Scientist: The target is a transposase IS200-like domain-containing protein from Acidobacteriota.

Target sequence: MSKTWDDNTFPMAYLVTFRTYGTWLHGDKRGSVSRHQNRFRSPRLPENSVMEHQHASKLKSPPVRLDAKDRRVVENAIREVCKHRGWHIHAINVRTNHVHVVVVVGAIGPDGVLRDFKAYTTRALRNAGYWKHEHSPWVDGGSNRYLWNEESVWYACDYVLNGQGDDLPNF

Starting minibinder sequence: MRRRKREIFEEFARKYGFDENPEARELFEIYFQQFLLNPNLSEEELRRKLERLARFVERVMERARRR

Predicted starting complex, target first:
Amino acid sequence: MSKTWDDNTFPMAYLVTFRTYGTWLHGDKRGSVSRHQNRFRSPRLPENSVMEHQHASKLKSPPVRLDAKDRRVVENAIREVCKHRGWHIHAINVRTNHVHVVVVVGAIGPDGVLRDFKAYTTRALRNAGYWKHEHSPWVDGGSNRYLWNEESVWYACDYVLNGQGDDLPNF
Amino acid sequence: MRRRKREIFEEFARKYGFDENPEARELFEIYFQQFLLNPNLSEEELRRKLERLARFVERVMERARRR
């Protein structure tokens, strides 16, 4: 474990990640969303076509893919909840099928950050008329990576801003 | 002591030009509030940590400008 910011018991920031409904969590998808090219450390798993087919046939809606208006609504909702909570965003990137946020939440810890982000973005999408299903537009779960020092925060921000592929179109 | 720490914080914000950059000042303030208002820090320790924090904020702002 990296040292804390001068021996504090909580990290400088968290890298929060969550994905859209209907996207596969097992196996690295190579679609239009590029991930950081970590090919040497993370062997690429073959897509399980049988598992993907079974999941697609059970979906309550098509897989969620965020277009430009969706992504704007999602980003704005995240910024608004952070403003309401007093949290600072170091970096945010809303992609077609996932969201990364490097966020400062302080001593209160990461509990509920992921839940808040999902709840606020879901409500915002529904209020805009862009999501009309009763189920969540997000996959259950997600991650909070603990960023204990300046270098970890720096590289996480770089990953979020520069490691996700090319800019997306305004549509 | 909190008042004195605020004065030292403002000294660093002026030194690094954060008063003219709301994003930089906001980031500097949040970390100050969360990590540096510790009543057990000496003034010397506070200055060292503010210097380290200010340089980190500069790095972050520099990268943002290049995007």

Colleague: All structures and binding outcomes here are computed predictions, not measurements.

Scientist: Is L27Q with R67L a predicted gain, loss or neutral change for binding?

Colleague: A large predicted loss. Binder Leu27, in helix 2, lies against target His88 and His90, and Arg67, at the binder's tip, against target Leu161. The variant has no reliable modeled placement, so neither mutation can be singled out. The starting sequence remains the working design.

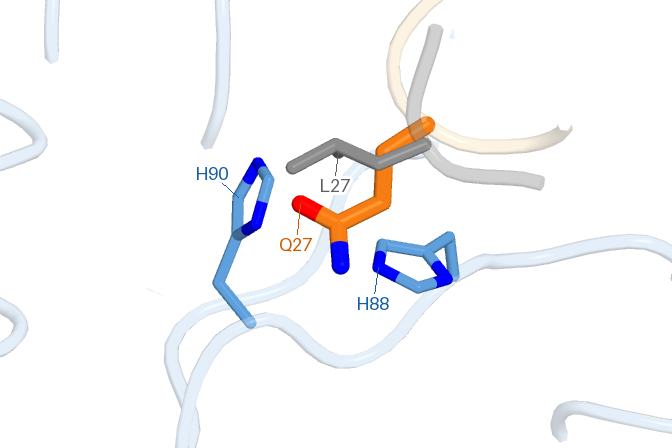
L27Q near target His88 and His90, with the old side chain gray, the new one orange and target residues blue. Only one of the repeated predictions is pictured each time, with dashes for its possible hydrogen bonds; only those that persist from model to model count as bonds in the text.

Scientist: Is the binder improved by A64E?

Colleague: It appears so in the model. Binder Ala64, in helix 3, has no lasting target contact, whereas glutamate hydrogen-bonds to target His88 and His90. Its longer reach probably lets the carboxylate accept hydrogen bonds from those rings. A64E joins the working design.

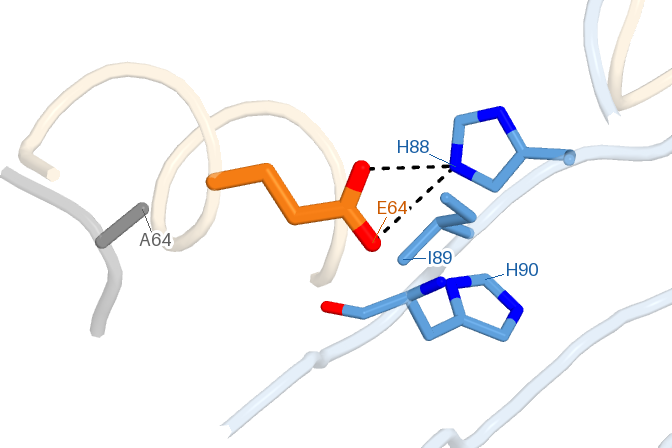
A64E beside target His88, Ile89 and His90.

Scientist: What is the expected effect of V60A with R63F?

Colleague: They are expected to enhance binding. In helix 3, Ala60 largely gives up valine's contact with target His90 and Trp154. Phe63 loses arginine's hydrogen bond to the backbone of target Trp154 but lies across that residue, Cys157 and Leu161. A ring plausibly suits this hydrophobic patch, though the mutations share the credit. Both are carried forward.

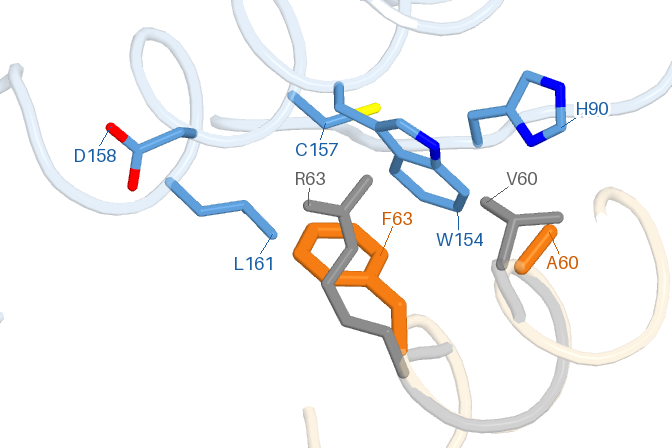
R63F and V60A with target His90, Trp154, Cys157, Asp158 and Leu161.

Scientist: How would you label L41I with S42T: gain, loss or neutral?

Colleague: A predicted loss. These binder loop positions make no stable target contact before or after. Binder Gln34 loses its hydrogen bonds to the backbone of target Phe10 and Pro11, so the branched side chains may act indirectly through the loop's shape. Neither is kept.

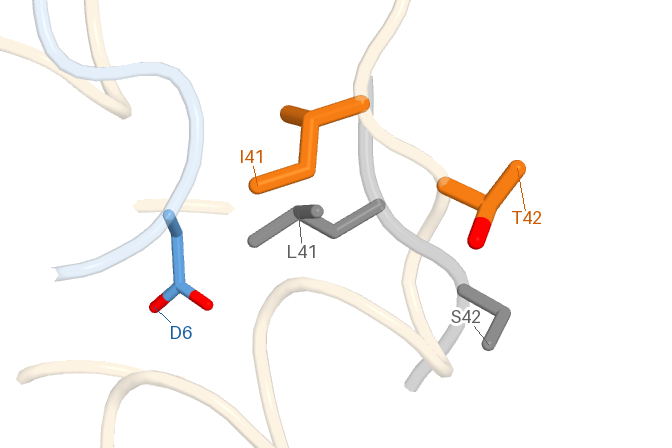
L41I and S42T, shown with target Asp6.

Scientist: Does R59K with F63R improve the binder?

Colleague: It appears not; predicted binding worsens sharply. In helix 3, Lys59 touches target Trp154 as arginine does. Restoring Arg63 keeps contact with that tryptophan but gives up target Cys157 and Leu161. Poorer hydrophobic coverage may contribute, but the lysine could matter too. The working design stands.

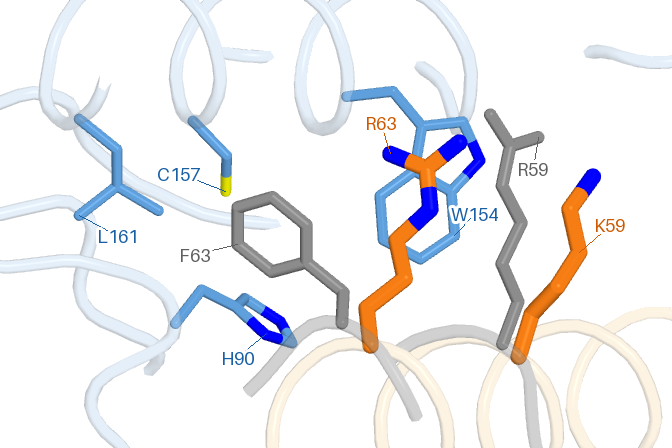
F63R and R59K with target His90, Trp154, Cys157 and Leu161.

Scientist: Briefly, what should E26N with R67Q do to binding?

Colleague: They are expected to have essentially no effect. Binder Glu26, in helix 2, has no regular partner, while asparagine hydrogen-bonds to the backbone of target Gly86. Gln67 still touches target Leu161 and removes a positive charge near target Arg79. Both look helpful chemically, but binder Gln34 and Phe35 lose some contacts as others form. The pair is not adopted.

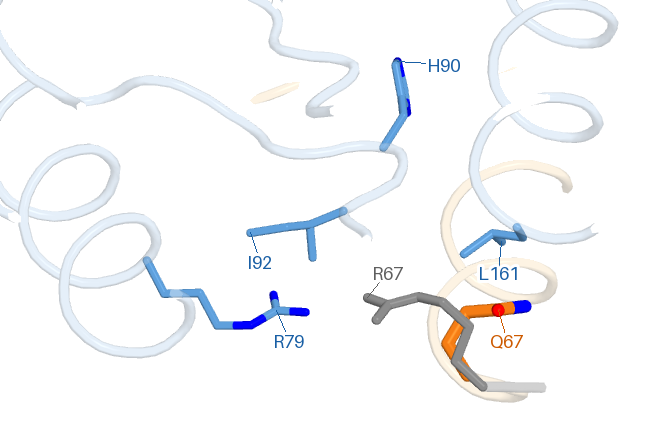
R67Q with target Arg79, His90, Ile92 and Leu161.

Scientist: Gain, loss or neutral for F35L with L53Y?

Colleague: A large predicted loss. Binder Phe35, in helix 2, rests against target Trp5, Asn8 and Met12, while Leu53, in helix 3, just grazes that tryptophan. The variant cannot be placed with confidence. Shrinking one side chain and enlarging the other may spoil the fit around target Trp5. Both are dropped.

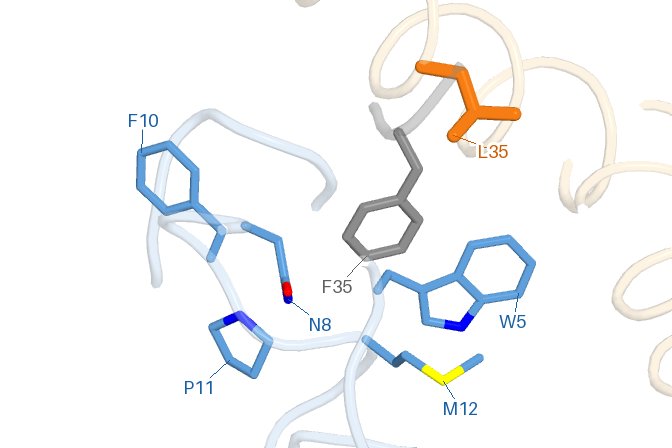
F35L, with the variant overlaid on the earlier pose, near target Trp5, Asn8, Phe10, Pro11 and Met12.

Scientist: Is the binder improved by F56L?

Colleague: It appears not; modeled binding is far weaker. Binder Phe56, in helix 3, sits among target Met12, His90, Glu150, Val153 and Trp154. Leucine no longer reaches the methionine or glutamate. This suggests that the site needs the breadth of the ring as well as its hydrophobicity. Phe56 stays.

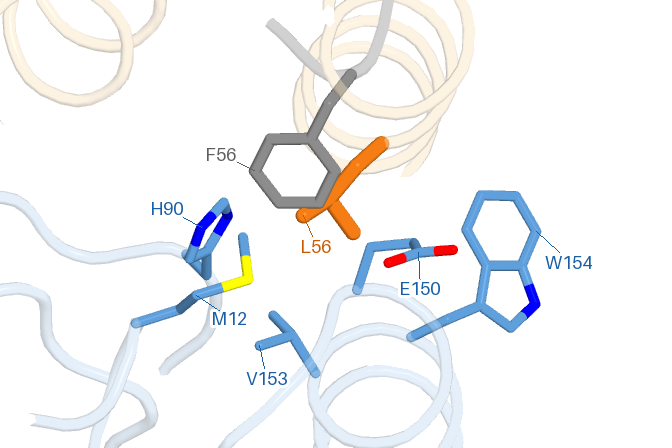
F56L among target Met12, His90, Glu150, Val153 and Trp154.

Scientist: What effect is expected from R52Y?

Colleague: It is expected to diminish binding greatly. Binder Arg52, in helix 3, leans on target Trp5 and forms a salt bridge with target Glu150. Tyrosine touches target Trp5 and Met12 but cannot make that bridge. Binder Leu36 and Lys49 also lose contact with the tryptophan, so the rigid ring may disturb the local fit. Arg52 stays.

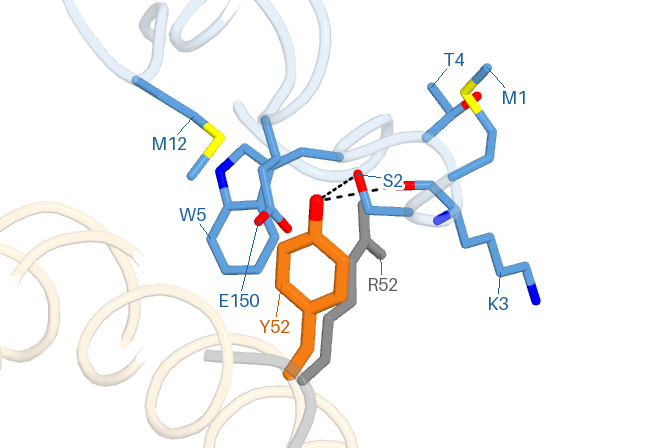
R52Y with target Met1 through Trp5, Met12 and Glu150.

Scientist: Which label fits R52M with R59T: gain, loss or neutral?

Colleague: Loss, and the predicted drop is large. Binder Met52 only brushes target Thr4, giving up arginine's contacts with target Trp5 and Glu150. Binder Thr59 still meets target Trp154. The visible damage is mostly at position 52, but that does not clear the threonine. Neither is carried forward.

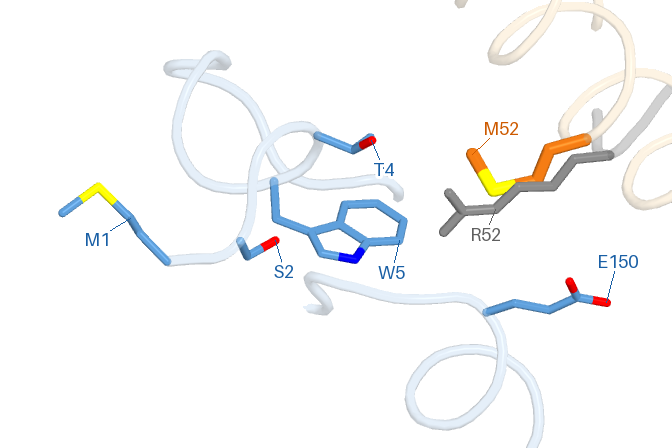
R52M with target Met1, Ser2, Thr4, Trp5 and Glu150.

Scientist: Do L53F and R67H improve the binder?

Colleague: It appears not; the prediction is much worse. Binder Leu53 skims target Trp5 and Arg67 touches target Leu161, but the variant has no dependable placement. As with L53Y, a ring at position 53 may cause crowding, though each comes with another mutation. The working design is unchanged.

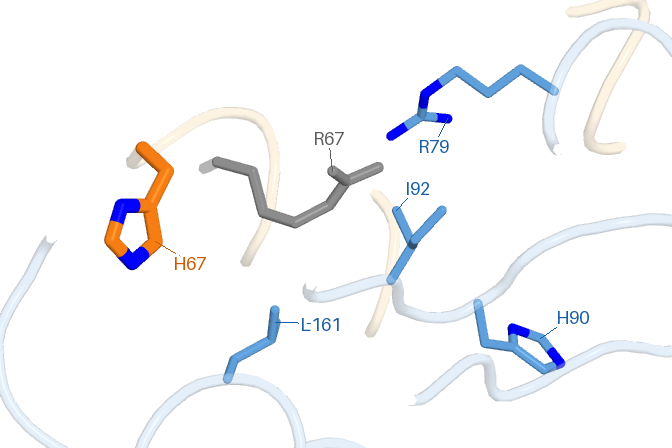
R67H, with the variant overlaid on the earlier pose, near target Arg79, His90, Ile92 and Leu161.

Scientist: And the expected effect of R67V alone?

Colleague: It is expected to diminish binding. Binder Val67 keeps the contact with target Leu161 and removes the like charge near target Arg79, so the local contacts don't explain the loss. Farther away, binder Gln34 loses its hydrogen bond to the backbone of target Phe10. Arg67 stays.

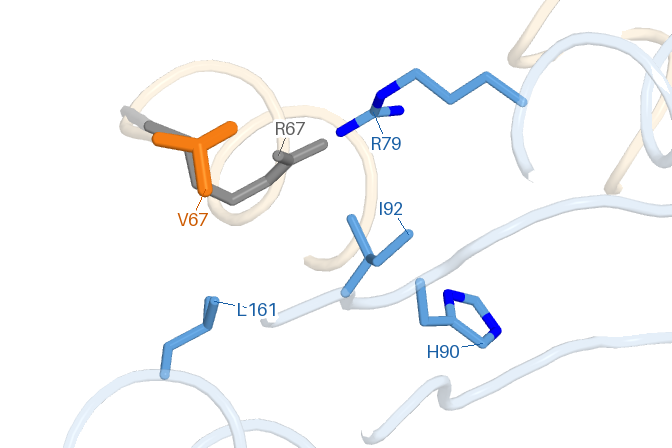
R67V with target Arg79, His90, Ile92 and Leu161.

Scientist: Is R59P with E64S a gain, a loss or neutral?

Colleague: A large predicted loss. Binder Ser64 lacks glutamate's hydrogen bonds to target His88 and His90, presumably being too short. Binder Pro59 still touches target Trp154, but proline cannot donate a backbone hydrogen bond and may distort helix 3. Either could be responsible, and neither is kept.

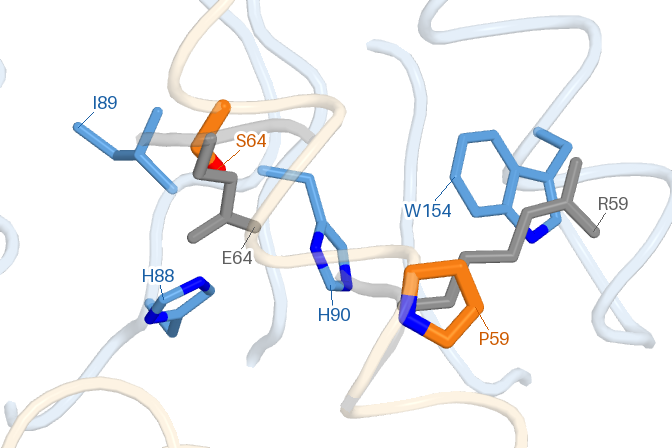
E64S and R59P with target His88, Ile89, His90 and Trp154.

Scientist: Is the binder improved by L27F with F35W?

Colleague: It appears not; predicted binding falls steeply. In helix 2, Leu27 fits against target His88, His90 and Val104, and Phe35 against target Trp5, Asn8 and Met12. With both enlarged, no convincing placement emerges. Crowding is plausible, but cannot be pinned on either position. Both are discarded.

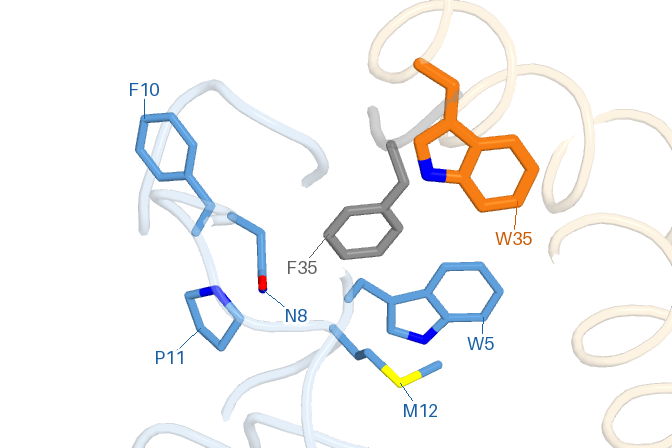
F35W, with the variant overlaid on the earlier pose, near target Trp5, Asn8, Phe10, Pro11 and Met12.

Scientist: In short, what is R59W expected to do?

Colleague: Weaken binding greatly. Binder Trp59 touches target Trp154, as arginine does, but the binder shifts and its Gln34 loses the hydrogen bonds to the backbone of target Phe10 and Pro11. Arginine's long, flexible, charged side chain may suit this spot in a way that contact alone does not capture. Arg59 stays.

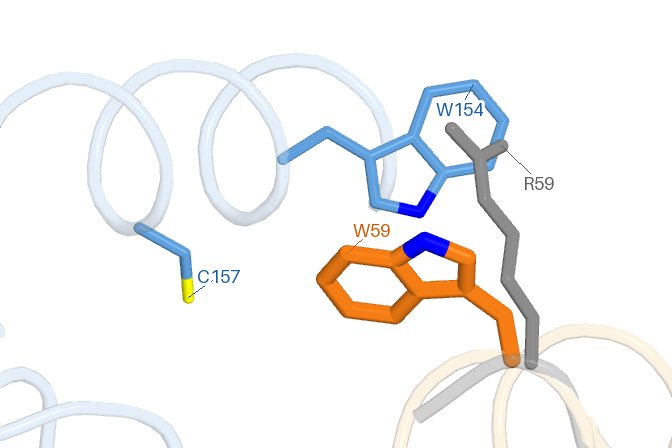
R59W beside target Trp154 and Cys157.

Scientist: How do you label R59E with F63L?

Colleague: As a large predicted loss. The binder moves, and neither new side chain keeps a stable target contact, abandoning target Trp154, Cys157 and Leu161. Reversing the charge at binder position 59 may be unfavorable near the acidic target Glu150 and Glu151, though this pair cannot establish that. The working design stands.

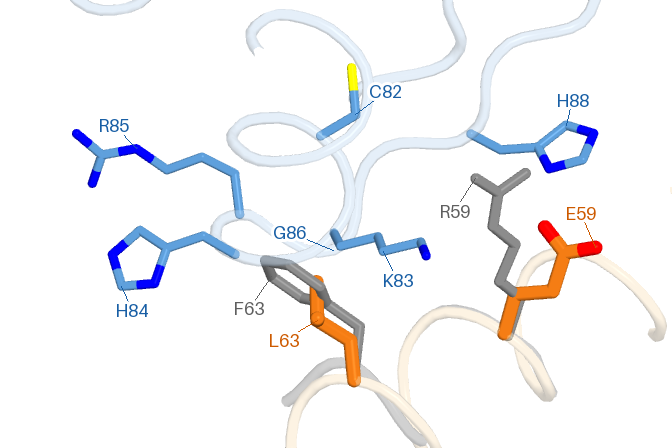
F63L and R59E, with the earlier binder overlaid on the new pose, near target Cys82 through Gly86 and His88.

Scientist: Does E26N with L53V improve the binder?

Colleague: It appears so in the prediction. Binder Asn26 again hydrogen-bonds to the backbone of target Gly86, and Val53 settles against target Trp5, which leucine only skims. Binder Tyr31 also reaches that tryptophan, and Arg52 gains a hydrogen bond to the backbone of target Thr4. The compact valine may allow a closer fit. E26N with R67Q is neutral, which hints at a role for valine without isolating it. Both mutations enter the working design.

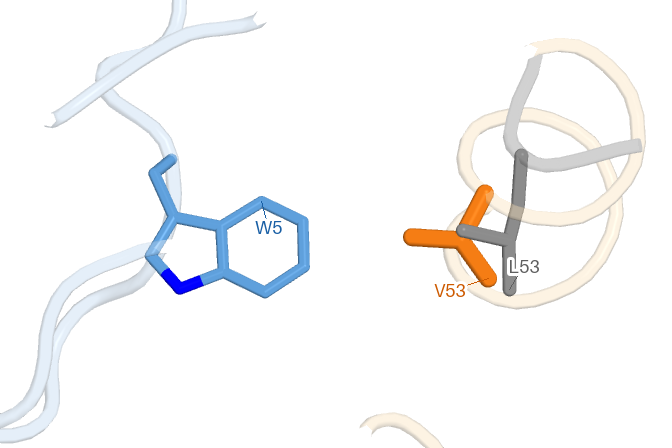
L53V beside target Trp5.

Scientist: What is the expected effect of R52N with F63L?

Colleague: They are expected to leave binding about the same. Binder Asn52 touches target Thr4 but loses the hydrogen bond there, the Trp5 contact and the Glu150 salt bridge. Binder Leu63 retains only target Trp154. New links from binder Gln34 to target Asp7 and binder Arg48 to target Asp6 may compensate. So neither Arg52 nor Phe63 looks indispensable here, but the pair is not adopted.

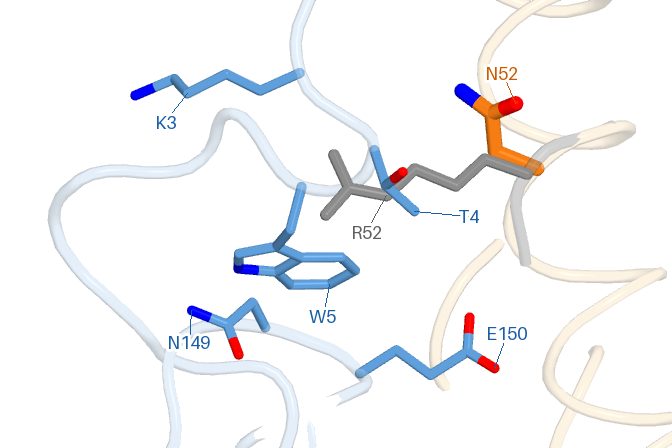
R52N with target Lys3, Thr4, Trp5, Asn149 and Glu150.

Scientist: Which design is best overall?

Colleague: The one carrying E26N, L53V, V60A, R63F and A64E. It is predicted to bind far better than the start, with a confidently modeled interface.

Its sequence is: MRRRKREIFEEFARKYGFDENPEARNLFEIYFQQFLLNPNLSEEELRRKLERVARFVERAMEFERRR

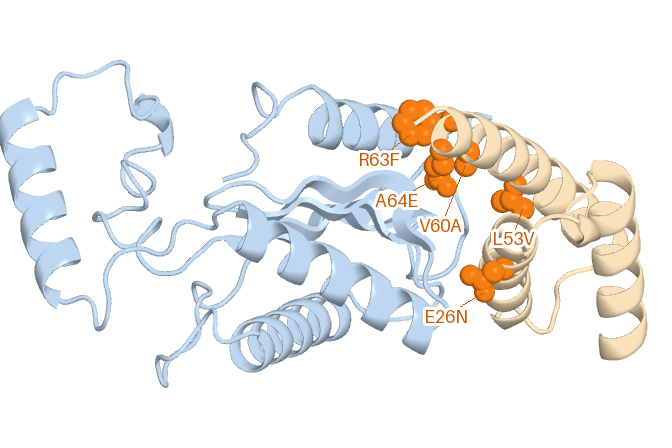
The whole final complex, with the target pale blue, the binder pale orange and side chains that differ from the start as orange spheres.

Scientist: What does this target want from a binder?

Colleague: The predictions most clearly favor a broad aromatic ring at binder position 56, between target Met12, His90, Val153 and Trp154, and glutamate at 64 to hydrogen-bond with target His88 and His90. They also favor arginine at 59 beside target Trp154. Phenylalanine at 63, paired with alanine at 60, covers the target's hydrophobic patch out to Leu161, though leucine can be tolerated.

Around target Trp5, the favored binder has Tyr31, Phe35 and a compact Val53, with Lys49 and Arg52 pairing with target Asp6 and Glu150. Binder Leu27 and Ile30 supply hydrophobic contact with target Val104, while the amides of Asn26 and Gln34 hydrogen-bond to the target's backbone.

The predictions argue against leucine at binder position 56, tyrosine at 52, tryptophan at 59 and valine at 67. With less certainty, since the mutations come in pairs, they also disfavor rings at 53, replacing Leu27 or Phe35, shortening Glu64, and altering the binder's loop at 41 and 42.